# Refining a minibinder against a Neisseria gonorrhoeae phage associated protein

The target is a phage associated protein from Neisseria gonorrhoeae, or possibly one domain of it.

Target sequence: MSYLEDVKNALRVIDNLCKEALKEPESLEGYIDEIRDKADEADTSLEFLKDVINYGISDLKNVIEVFEDCV

Starting binder: MENKEKKKEILKEIEEKYPQLRDILEMLEEVNSNGDDENDEDGEVLLIILLSEFRDTVKELFELLEELEDVEERERERAR

Modelled complex:
């Protein structure tokens, strides 16, 4: 499981919402609300993705064990 | 973890690009919220332009994420 997939899925939904908003501009207000909600989800998933890459979560147990040797 | 330098470079490009996505979203919200009276013809055109730019930015971010995923999969399938 990777947060990478979560970010991709959120962006895919946002792209579809934008595509539909371009076809029905009179409903734009509703589409903007949905896009904002999905962007908030993407923002959260992106922050988790940053943590995975910066800390190397696939090897996080090794790194954590070295630090927590002091605790 | 091999190729961690490549993943870090791609992440940096994503972090540089993502604020553009949020900026365009803020502009969309401002135009939609402020322009009820001024959202006649000029506002509708602006909203369409902003939506197109937003979609382009989303696509660019999506491609960067796919590059990141490709690095991880190539690492696993072809370790040698």
């Amino acid at each position: 499981m990777s947060y990478l997939e979560d970010v991709k899925n959120a962006l895919r939904v946002i792209d579809n919402l934008c595509k539909e908003a371009l076809k029905e501009p009179e409903s734009l207000e509703g589409y903007i609300d949905e896009i904002r909600d999905k962007a908030d989800e993407a923002d959260t998933s992106l922050e988790f993705l940053k943590d995975v890459i910066n800390y190397g979560i696939s090897d996080l147990k090794n790194v954590i064990e070295v630090f927590e040797d002091c605790v | 973890m091999e190729n961690k330098e490549k993943k870090k470079e791609i992440l940096k490009e994503i972090e540089e690009k993502y604020p553009q996505l949020r900026d365009i979203l803020e502009m969309l919200e401002e135009v939609n919220s402020n322009g009820d009276d001024e959202n006649d013809e000029d506002g509708e055109v602006l909203l369409i332009i902003l939506l197109s730019e937003f979609r382009d930015t989303v696509k660019e971010l999506f491609e960067l994420l796919e590059e990141l995923e490709d690095v991880e999969e190539r690492e696993r399938e072809r370790a040698r």

This 80-residue minibinder lays two helices against a largely helical site. Helix 1 runs along target I32, R36, L46 and K50, while helix 2 covers target L4, K8, L11, C18 and L22. Both mix hydrophobic packing with salt bridges.

All structures here are computed, and every effect on binding is inferred from those models without experimental measurement. Each mutant is built on the baseline, the best design so far, and compared with it. Residues belong to the binder unless marked as the target's.

## 1. K8E + E29D + R55I

K8 grazes target I53, E29 forms a salt bridge with target R36, and R55 packs against target D15 and C18 while pairing with the aspartate's charge.

The mutant ranks far worse, and its pose is too uncertain for contacts to be read. Isoleucine cannot form a salt bridge and aspartate shortens the reach toward target R36, so either could contribute. The starting design remains the baseline.

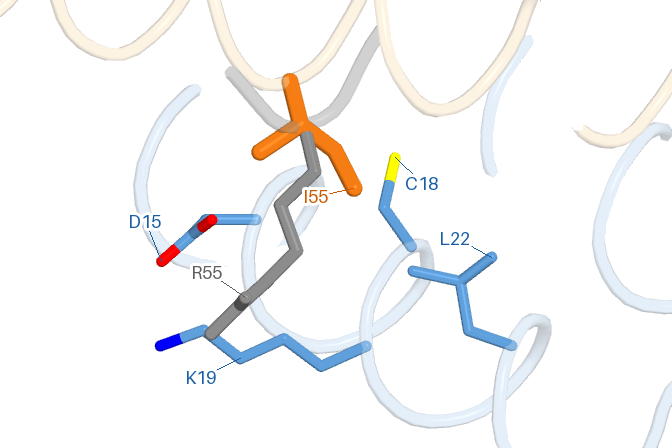
R55I near target D15, C18 and K19, with the old side chain gray, the new one orange and target residues blue. Only one of the repeated predictions is pictured each time, with dashes for its possible hydrogen bonds; the text follows the consensus of the predictions, so the two can differ.

## 2. E29I + V58L + L65Q + E69W

E29 pairs with target R36, V58 touches target L11 and D15, and L65 rests on target L4, V7 and K8. E69 contacts target L4 and pairs with target K8, close to the like charge of target E5.

Predicted binding is much weaker, with no reliable placement, and the set is dropped. Removing salt bridges while putting polar glutamine on a hydrophobic patch is a plausible cause.

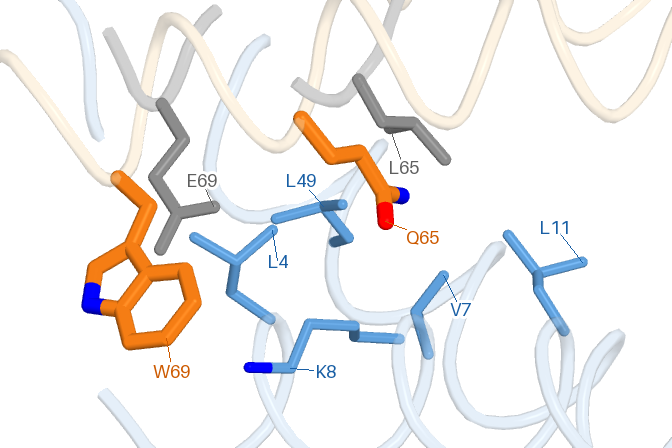
L65Q + E69W beside target L4, V7 and K8.

## 3. F62L

On helix 2, the ring of F62 lies against target K8.

The ranking is essentially unchanged, so the baseline stays. Leucine touches target K8, L11 and R12, and E66 gains a salt bridge to target R12. A longer contact list does not necessarily make a better design.

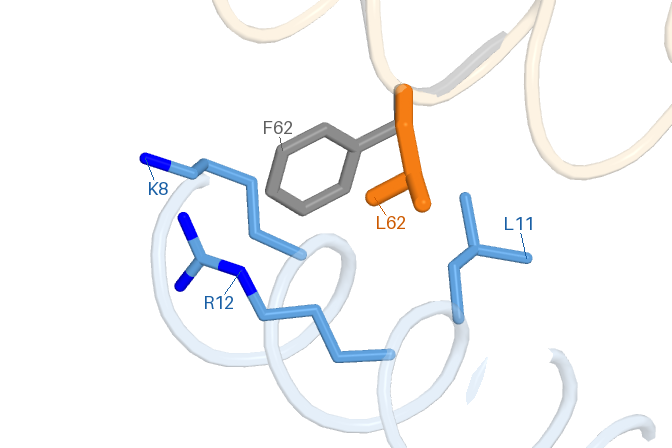
F62L with target K8, L11 and R12.

## 4. L11F + E29L + V58I

L11 sits against target K50 and I53. E29 still pairs with target R36, and V58 meets target L11 and D15.

This mutant ranks level with the baseline and is not kept. F11 adds target L46 and L49, I58 adds target I14, and L29 trades the salt bridge for packing on target I32 and R36. Meanwhile, E15 loses target K50 and L51 loses target A21. Gains and losses may cancel, but the E29 salt bridge appears dispensable in this combination.

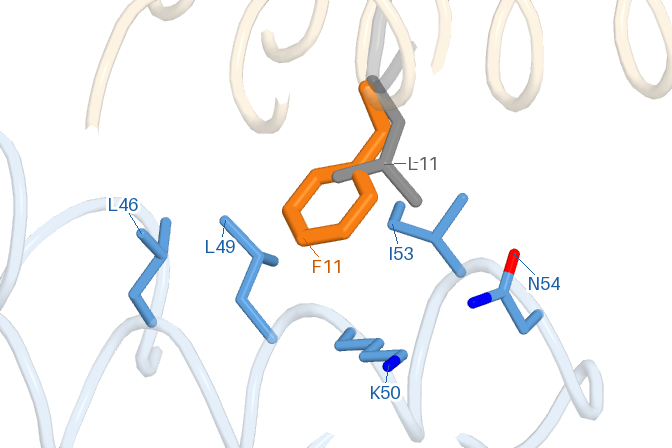
L11F among target L46, L49, K50 and I53.

## 5. L51K + R55Y + L65F

L51 nestles against target A21, L22 and L28, R55 pairs with target D15, and L65 covers target L4, V7 and K8.

The combination is expected to hurt badly and is discarded. No dependable pose emerges, so explanations are tentative: lysine brings a charge to a nonpolar patch, tyrosine gives up a salt bridge, and phenylalanine needs more room.

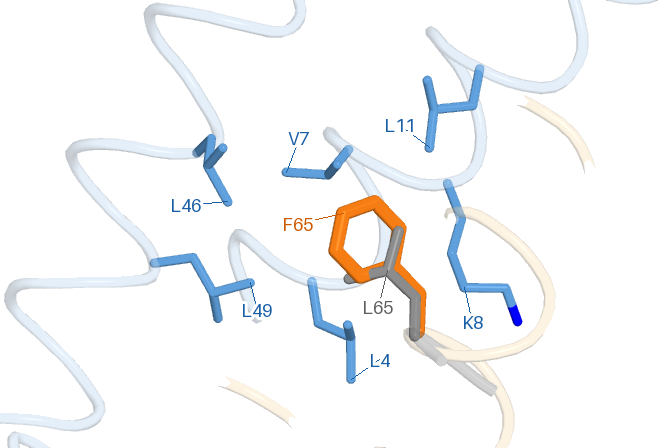
L65F near target L4, V7 and K8, with the mutant superimposed on the baseline's pose.

## 6. R22M + L47K + F62L + R80Q

R22 hydrogen-bonds to the backbone of target A39 and pairs with target D40. L47 touches target L28, F62 touches target K8, and R80 has no consistent partner.

Predicted binding is much stronger, and all four mutations enter the baseline. M22 packs on target A39, K47 keeps target L28, L62 spans target K8, L11 and R12, and Q80 stays free. I48 also reaches target P25. F62L was neutral alone, so the gain probably needs something else in the set. Methionine may spare the cost of stripping water from a charged arginine, though that is not isolated.

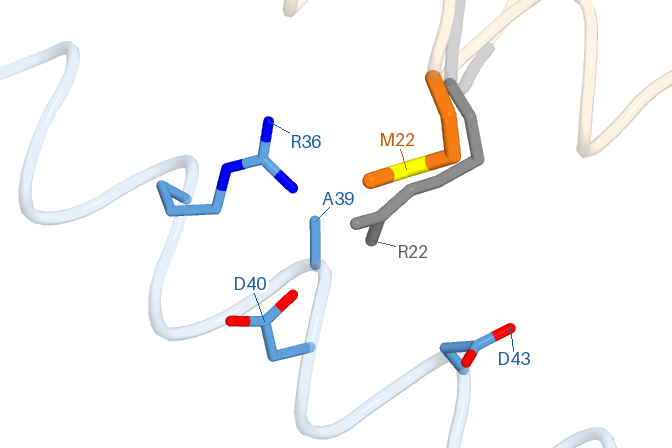
R22M beside target R36, A39 and D40.

## 7. K47N + F54I + E66D

K47 leans on target L28, F54 contacts target I14, C18 and I35, and E66 only skims target K8 and R12.

The mutant ranks better and becomes the baseline. N47 retains target L28, I54 keeps only target C18, and D66 forms a salt bridge with target K8. L25 gains target I35 and L61 gains target L11, while E29, N32 and I48 lose some packing. The new charge pair may help, or removing the ring may let the helices settle differently.

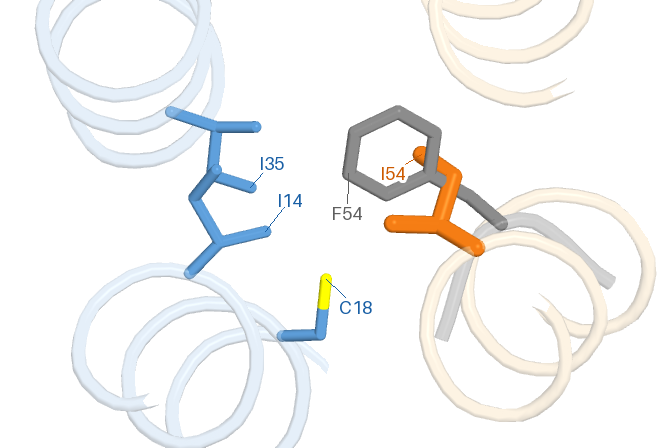
F54I with target I14, C18 and I35.

## 8. L21M

L21, on helix 1, makes only glancing contact with target L11.

Predicted binding holds steady, and leucine stays. Methionine does pack on target L11, K8 reaches target I57 and E29 reaches target I32, but V58 loses target I14. The changes seem to redistribute packing without improving it.

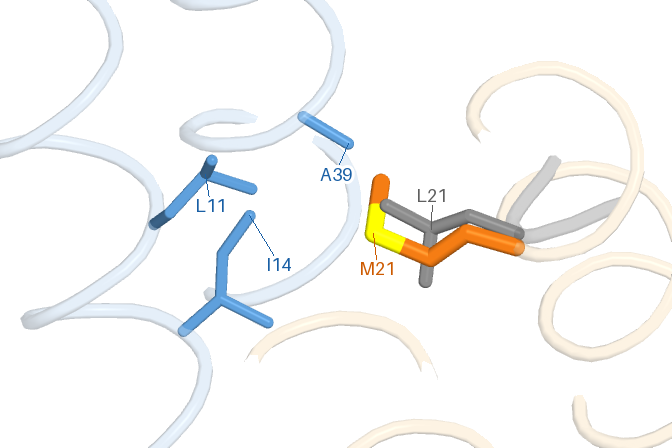
L21M near target L11, I14 and A39.

## 9. L11I + M22W + L25D + L61P

L11 touches target K50 and I53, M22 touches target A39, L25 lies on target I35 and R36, and L61 meets target L11.

The ranking falls sharply, leaving the baseline in place. I11 adds target L49 and W22 shifts to target D43, but D25 and P61 hardly reach the target. The E29 salt bridge disappears, as does packing between L51 and target L28, despite new contacts from L28 and V31. Likely liabilities are a charge replacing hydrophobic packing and a proline interrupting the backbone hydrogen bonds of helix 2.

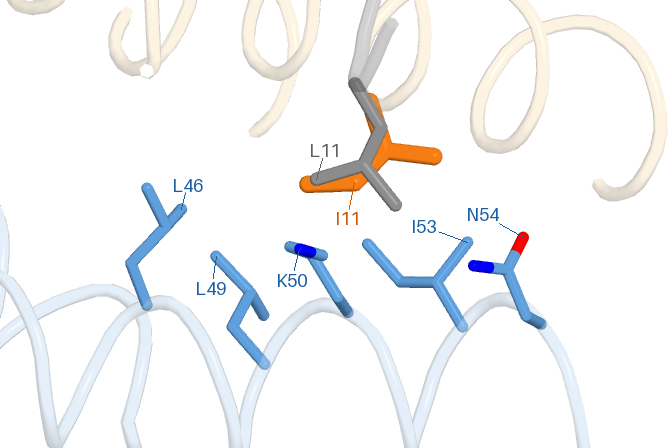
L11I among target L49, K50 and I53.

## 10. I14V + Y18Q + I48L + D66P

I14 contacts target L46. Y18 packs on target A42, D43 and L46 and hydrogen-bonds to the backbone of target A39 and D43. I48 meets target L22, and D66 pairs with target K8.

Predicted binding is far weaker, so none is retained. V14 keeps its partner and Q18 hydrogen-bonds to target D43, E47 and K50, but L48 largely withdraws and P66 loses the salt bridge. Glutamine's polar contacts may be a poor exchange for tyrosine's broad ring, and proline may again distort helix 2.

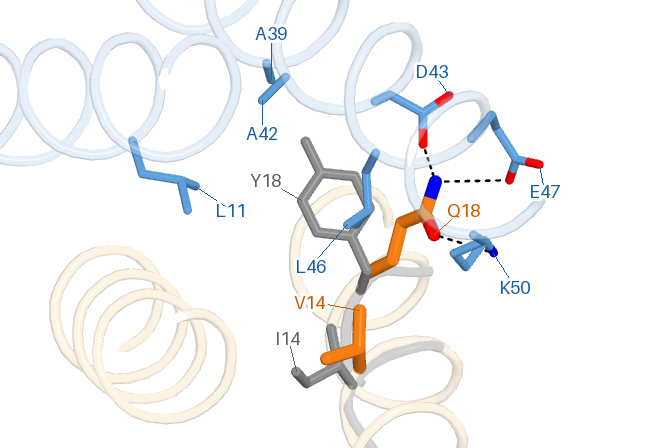
Y18Q + I14V with target A39, A42, D43 and L46.

## 11. N32Q + D66Y + L68Y

N32 touches target I32, D66 pairs with target K8, and L68 rests on target L4 and I53.

This mutant ranks worse and is set aside. Q32 adds target L28 and E29, Y68 keeps the same partners, and Y66 packs on target K8 and hydrogen-bonds to target R12. The extra packing may not repay the lost salt bridge and the loss of Y18's hydrogen bond to the backbone of target D43.

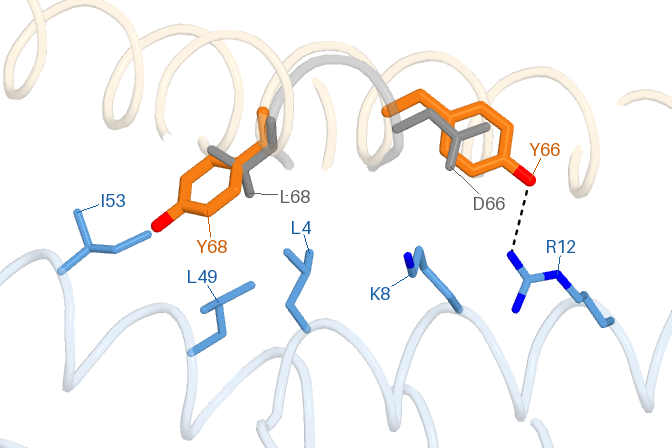
L68Y + D66Y near target L4, K8, R12 and I53.

## 12. E29Q + N32M + R55K + E72Y

E29 pairs with target R36, and N32 contacts target I32. R55 pairs with target D15 and packs on target C18 and K19, while E72 brushes target L4.

The baseline survives, as these mutations are expected to hurt considerably. M32 spreads onto target L28 and E29 and Y72 finds target M1, but Q29 loses the salt bridge. K55 keeps its bridge yet places its charge near target K19. That repulsion may contribute, since lysine concentrates the charge that arginine spreads out.

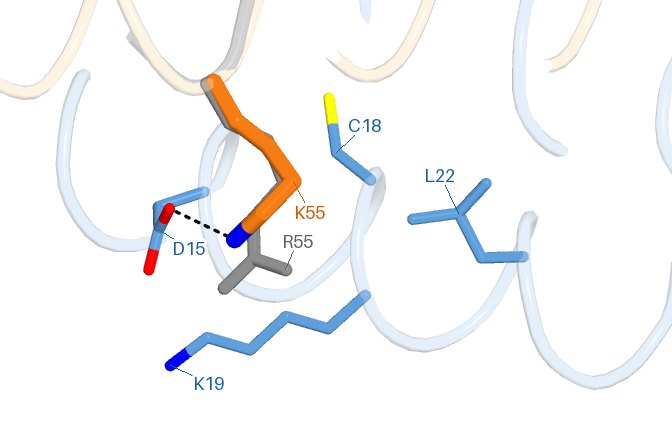
R55K beside target D15, C18 and K19.

## 13. E15Q + N32M + L65F + E72M

E15 lies against target K50, N32 against target I32, and L65 against target L4, V7 and K8. E72 is just within reach of target L4.

The design ranks much worse and is rejected. Q15 and M72 keep similar contacts, M32 spreads as before, and F65 adds target L11, L46 and L49. R55 now lies near the like charge of target K19. The ring may crowd the site, and neutralizing E15 may remove attraction to target K50, but the contacts give no clear answer.

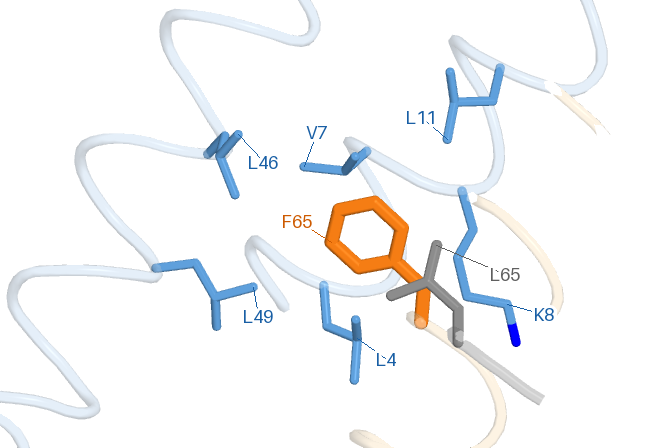
L65F among target L4, V7, K8, L11, L46 and L49.

## 14. E15R + L28V + L51V + E69Y

E15 touches target K50, L28 touches target I32, and L51 covers target C18, A21, L22 and L28. E69 packs on target L4 and pairs with target K8.

Predicted binding weakens greatly, the pose becomes uncertain, and the baseline stands. Arginine could repel target K50, the shorter valines could leave gaps, and tyrosine cannot keep the salt bridge.

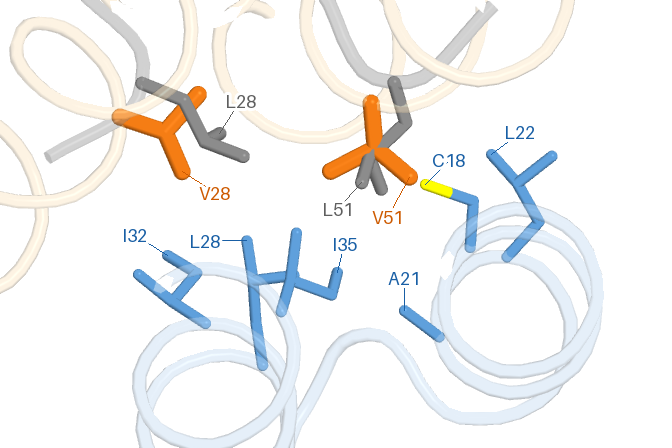
L51V + L28V near target C18, A21, L22, L28 and I32.

## 15. K7I + M22L + E26T + K59R

M22 packs on target A39. The others make only marginal contact: K7 with target I53, E26 with target R36, and K59 with target D15.

Predicted binding is stronger, and all four are carried forward. I7 packs on target I53, T26 hydrogen-bonds to target R36, and R59 joins R55 in pairing with target D15. E29 gains target I32, while L22 only grazes target R36 and A39. Matching marginal positions to their neighbors' chemistry plausibly explains the gain, though no single mutation can be credited.

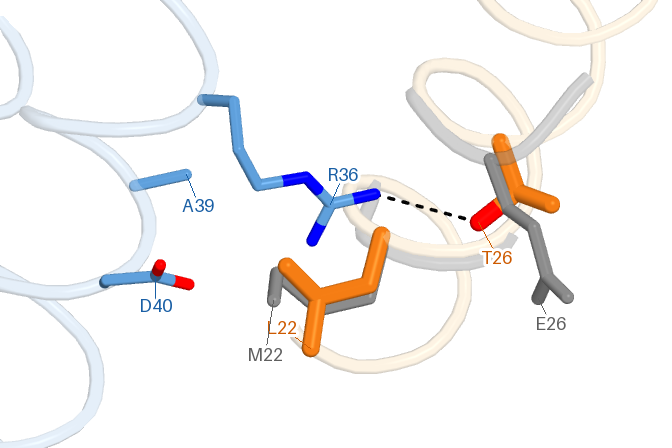
M22L + E26T beside target R36, A39 and D40.

## 16. E72L

E72, toward the end of helix 2, has no persistent contact with the target in this baseline.

The mutant ranks better, so L72 is adopted. Leucine only brushes target L4, and I7 loses its packing on target I53. The mutation is isolated, yet the contacts do not explain its benefit.

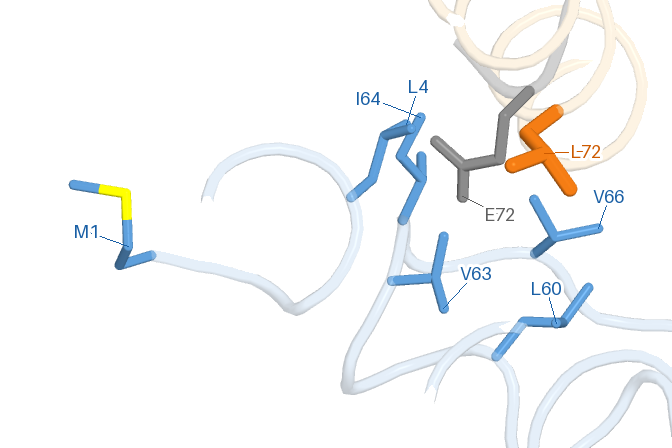
E72L near target M1, L4 and L60.

## 17. E15D + T26A + L51I + E75V

E15 packs on target K50, T26 hydrogen-bonds to target R36, L51 touches target C18, A21 and L22, and E75 has no regular partner.

The set is expected to make little difference and is not adopted. D15 forms a salt bridge with target K50 and V75 reaches target L60, but A26 loses the hydrogen bond and I51 loses target A21. These effects may offset each other.

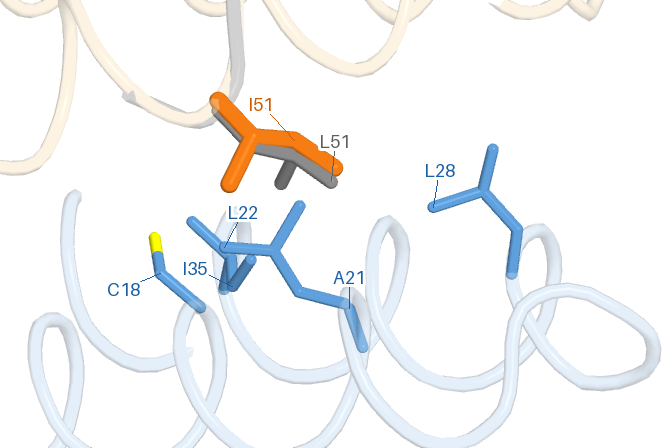
L51I with target C18, A21 and L22.

## 18. L25I

L25, on helix 1, rests against target I35 and R36.

Predicted binding is about the same, and the baseline keeps leucine. Isoleucine touches the same residues, suggesting that this spot accepts either branching pattern in a hydrophobic side chain of this size.

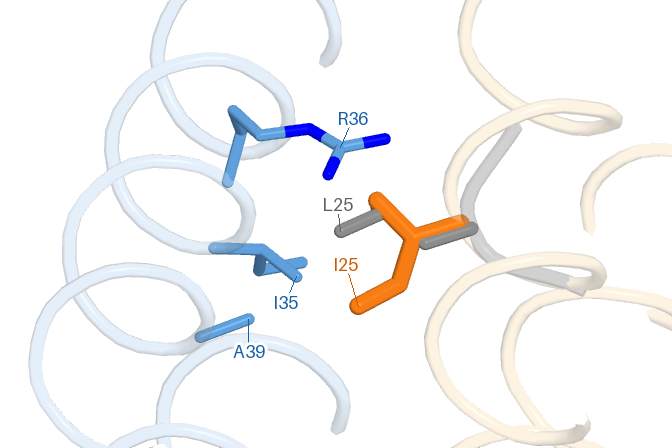
L25I beside target I35, R36 and A39.

## 19. L22M

L22 lightly touches target R36 and A39, and this mutation restores the earlier methionine.

The two designs rank alike, so leucine remains. M22 packs on target A39 again without apparent benefit, which suggests that M22L contributed little to the gain in mutant 15.

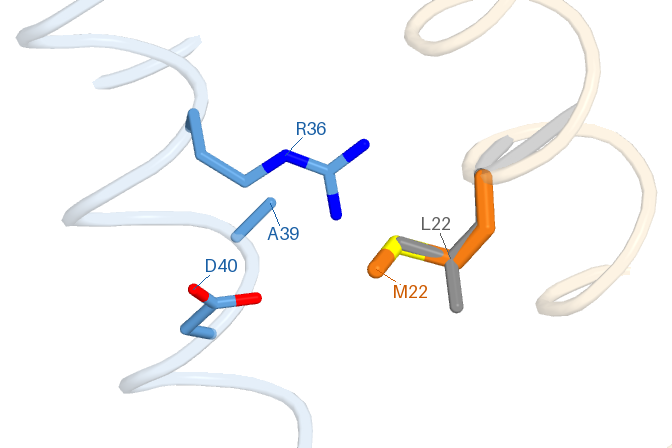
L22M near target R36, A39 and D40.

## What this target wants from a binder

The best design is mutant 16, which ranks far better than the start and has a confidently predicted interface. It carries K7I + R22L + E26T + L47N + F54I + K59R + F62L + E66D + E72L + R80Q.

Final binder: MENKEKIKEILKEIEEKYPQLLDILTMLEEVNSNGDDENDEDGEVLNIILLSEIRDTVRELLELLDELEDVLERERERAQ

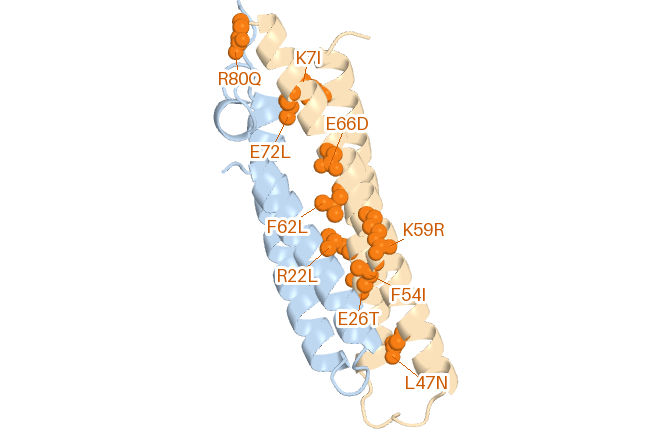
The final complex, with the target pale blue, the binder pale orange and side chains that differ from the start as orange spheres.

The predictions favor medium-sized aliphatic side chains along helix 2. I48, L51 and I54 cover the patch around target C18, A21 and L22. V58, L61 and L62 surround target L11, and L65 and L68 meet target L4, V7 and I53. Leucine is also favored at position 72, for unclear reasons.

On helix 1, the models retain hydrophobic L11, I14, L25 and L28 against target I53, L46, I35 and I32. Y18 supplies both a ring for packing and hydrogen bonds to the target backbone. Leucine and methionine serve equally at position 22, as do leucine and isoleucine at 25.

Around this core, the predictions favor complementary charges: R55 and R59 facing target D15, D66 and E69 facing target K8, and an acidic residue at 15 near target K50. T26 and E29 engage target R36, although each was replaced in a combination at no net cost.

The poorly ranked mutants argue against prolines in helix 2, charged or polar residues at 25, 51 and 65, an aromatic ring at 65, and replacing Y18 or R55. These warnings come from grouped mutations, so individual blame is uncertain. Extra contacts alone often bring no predicted gain.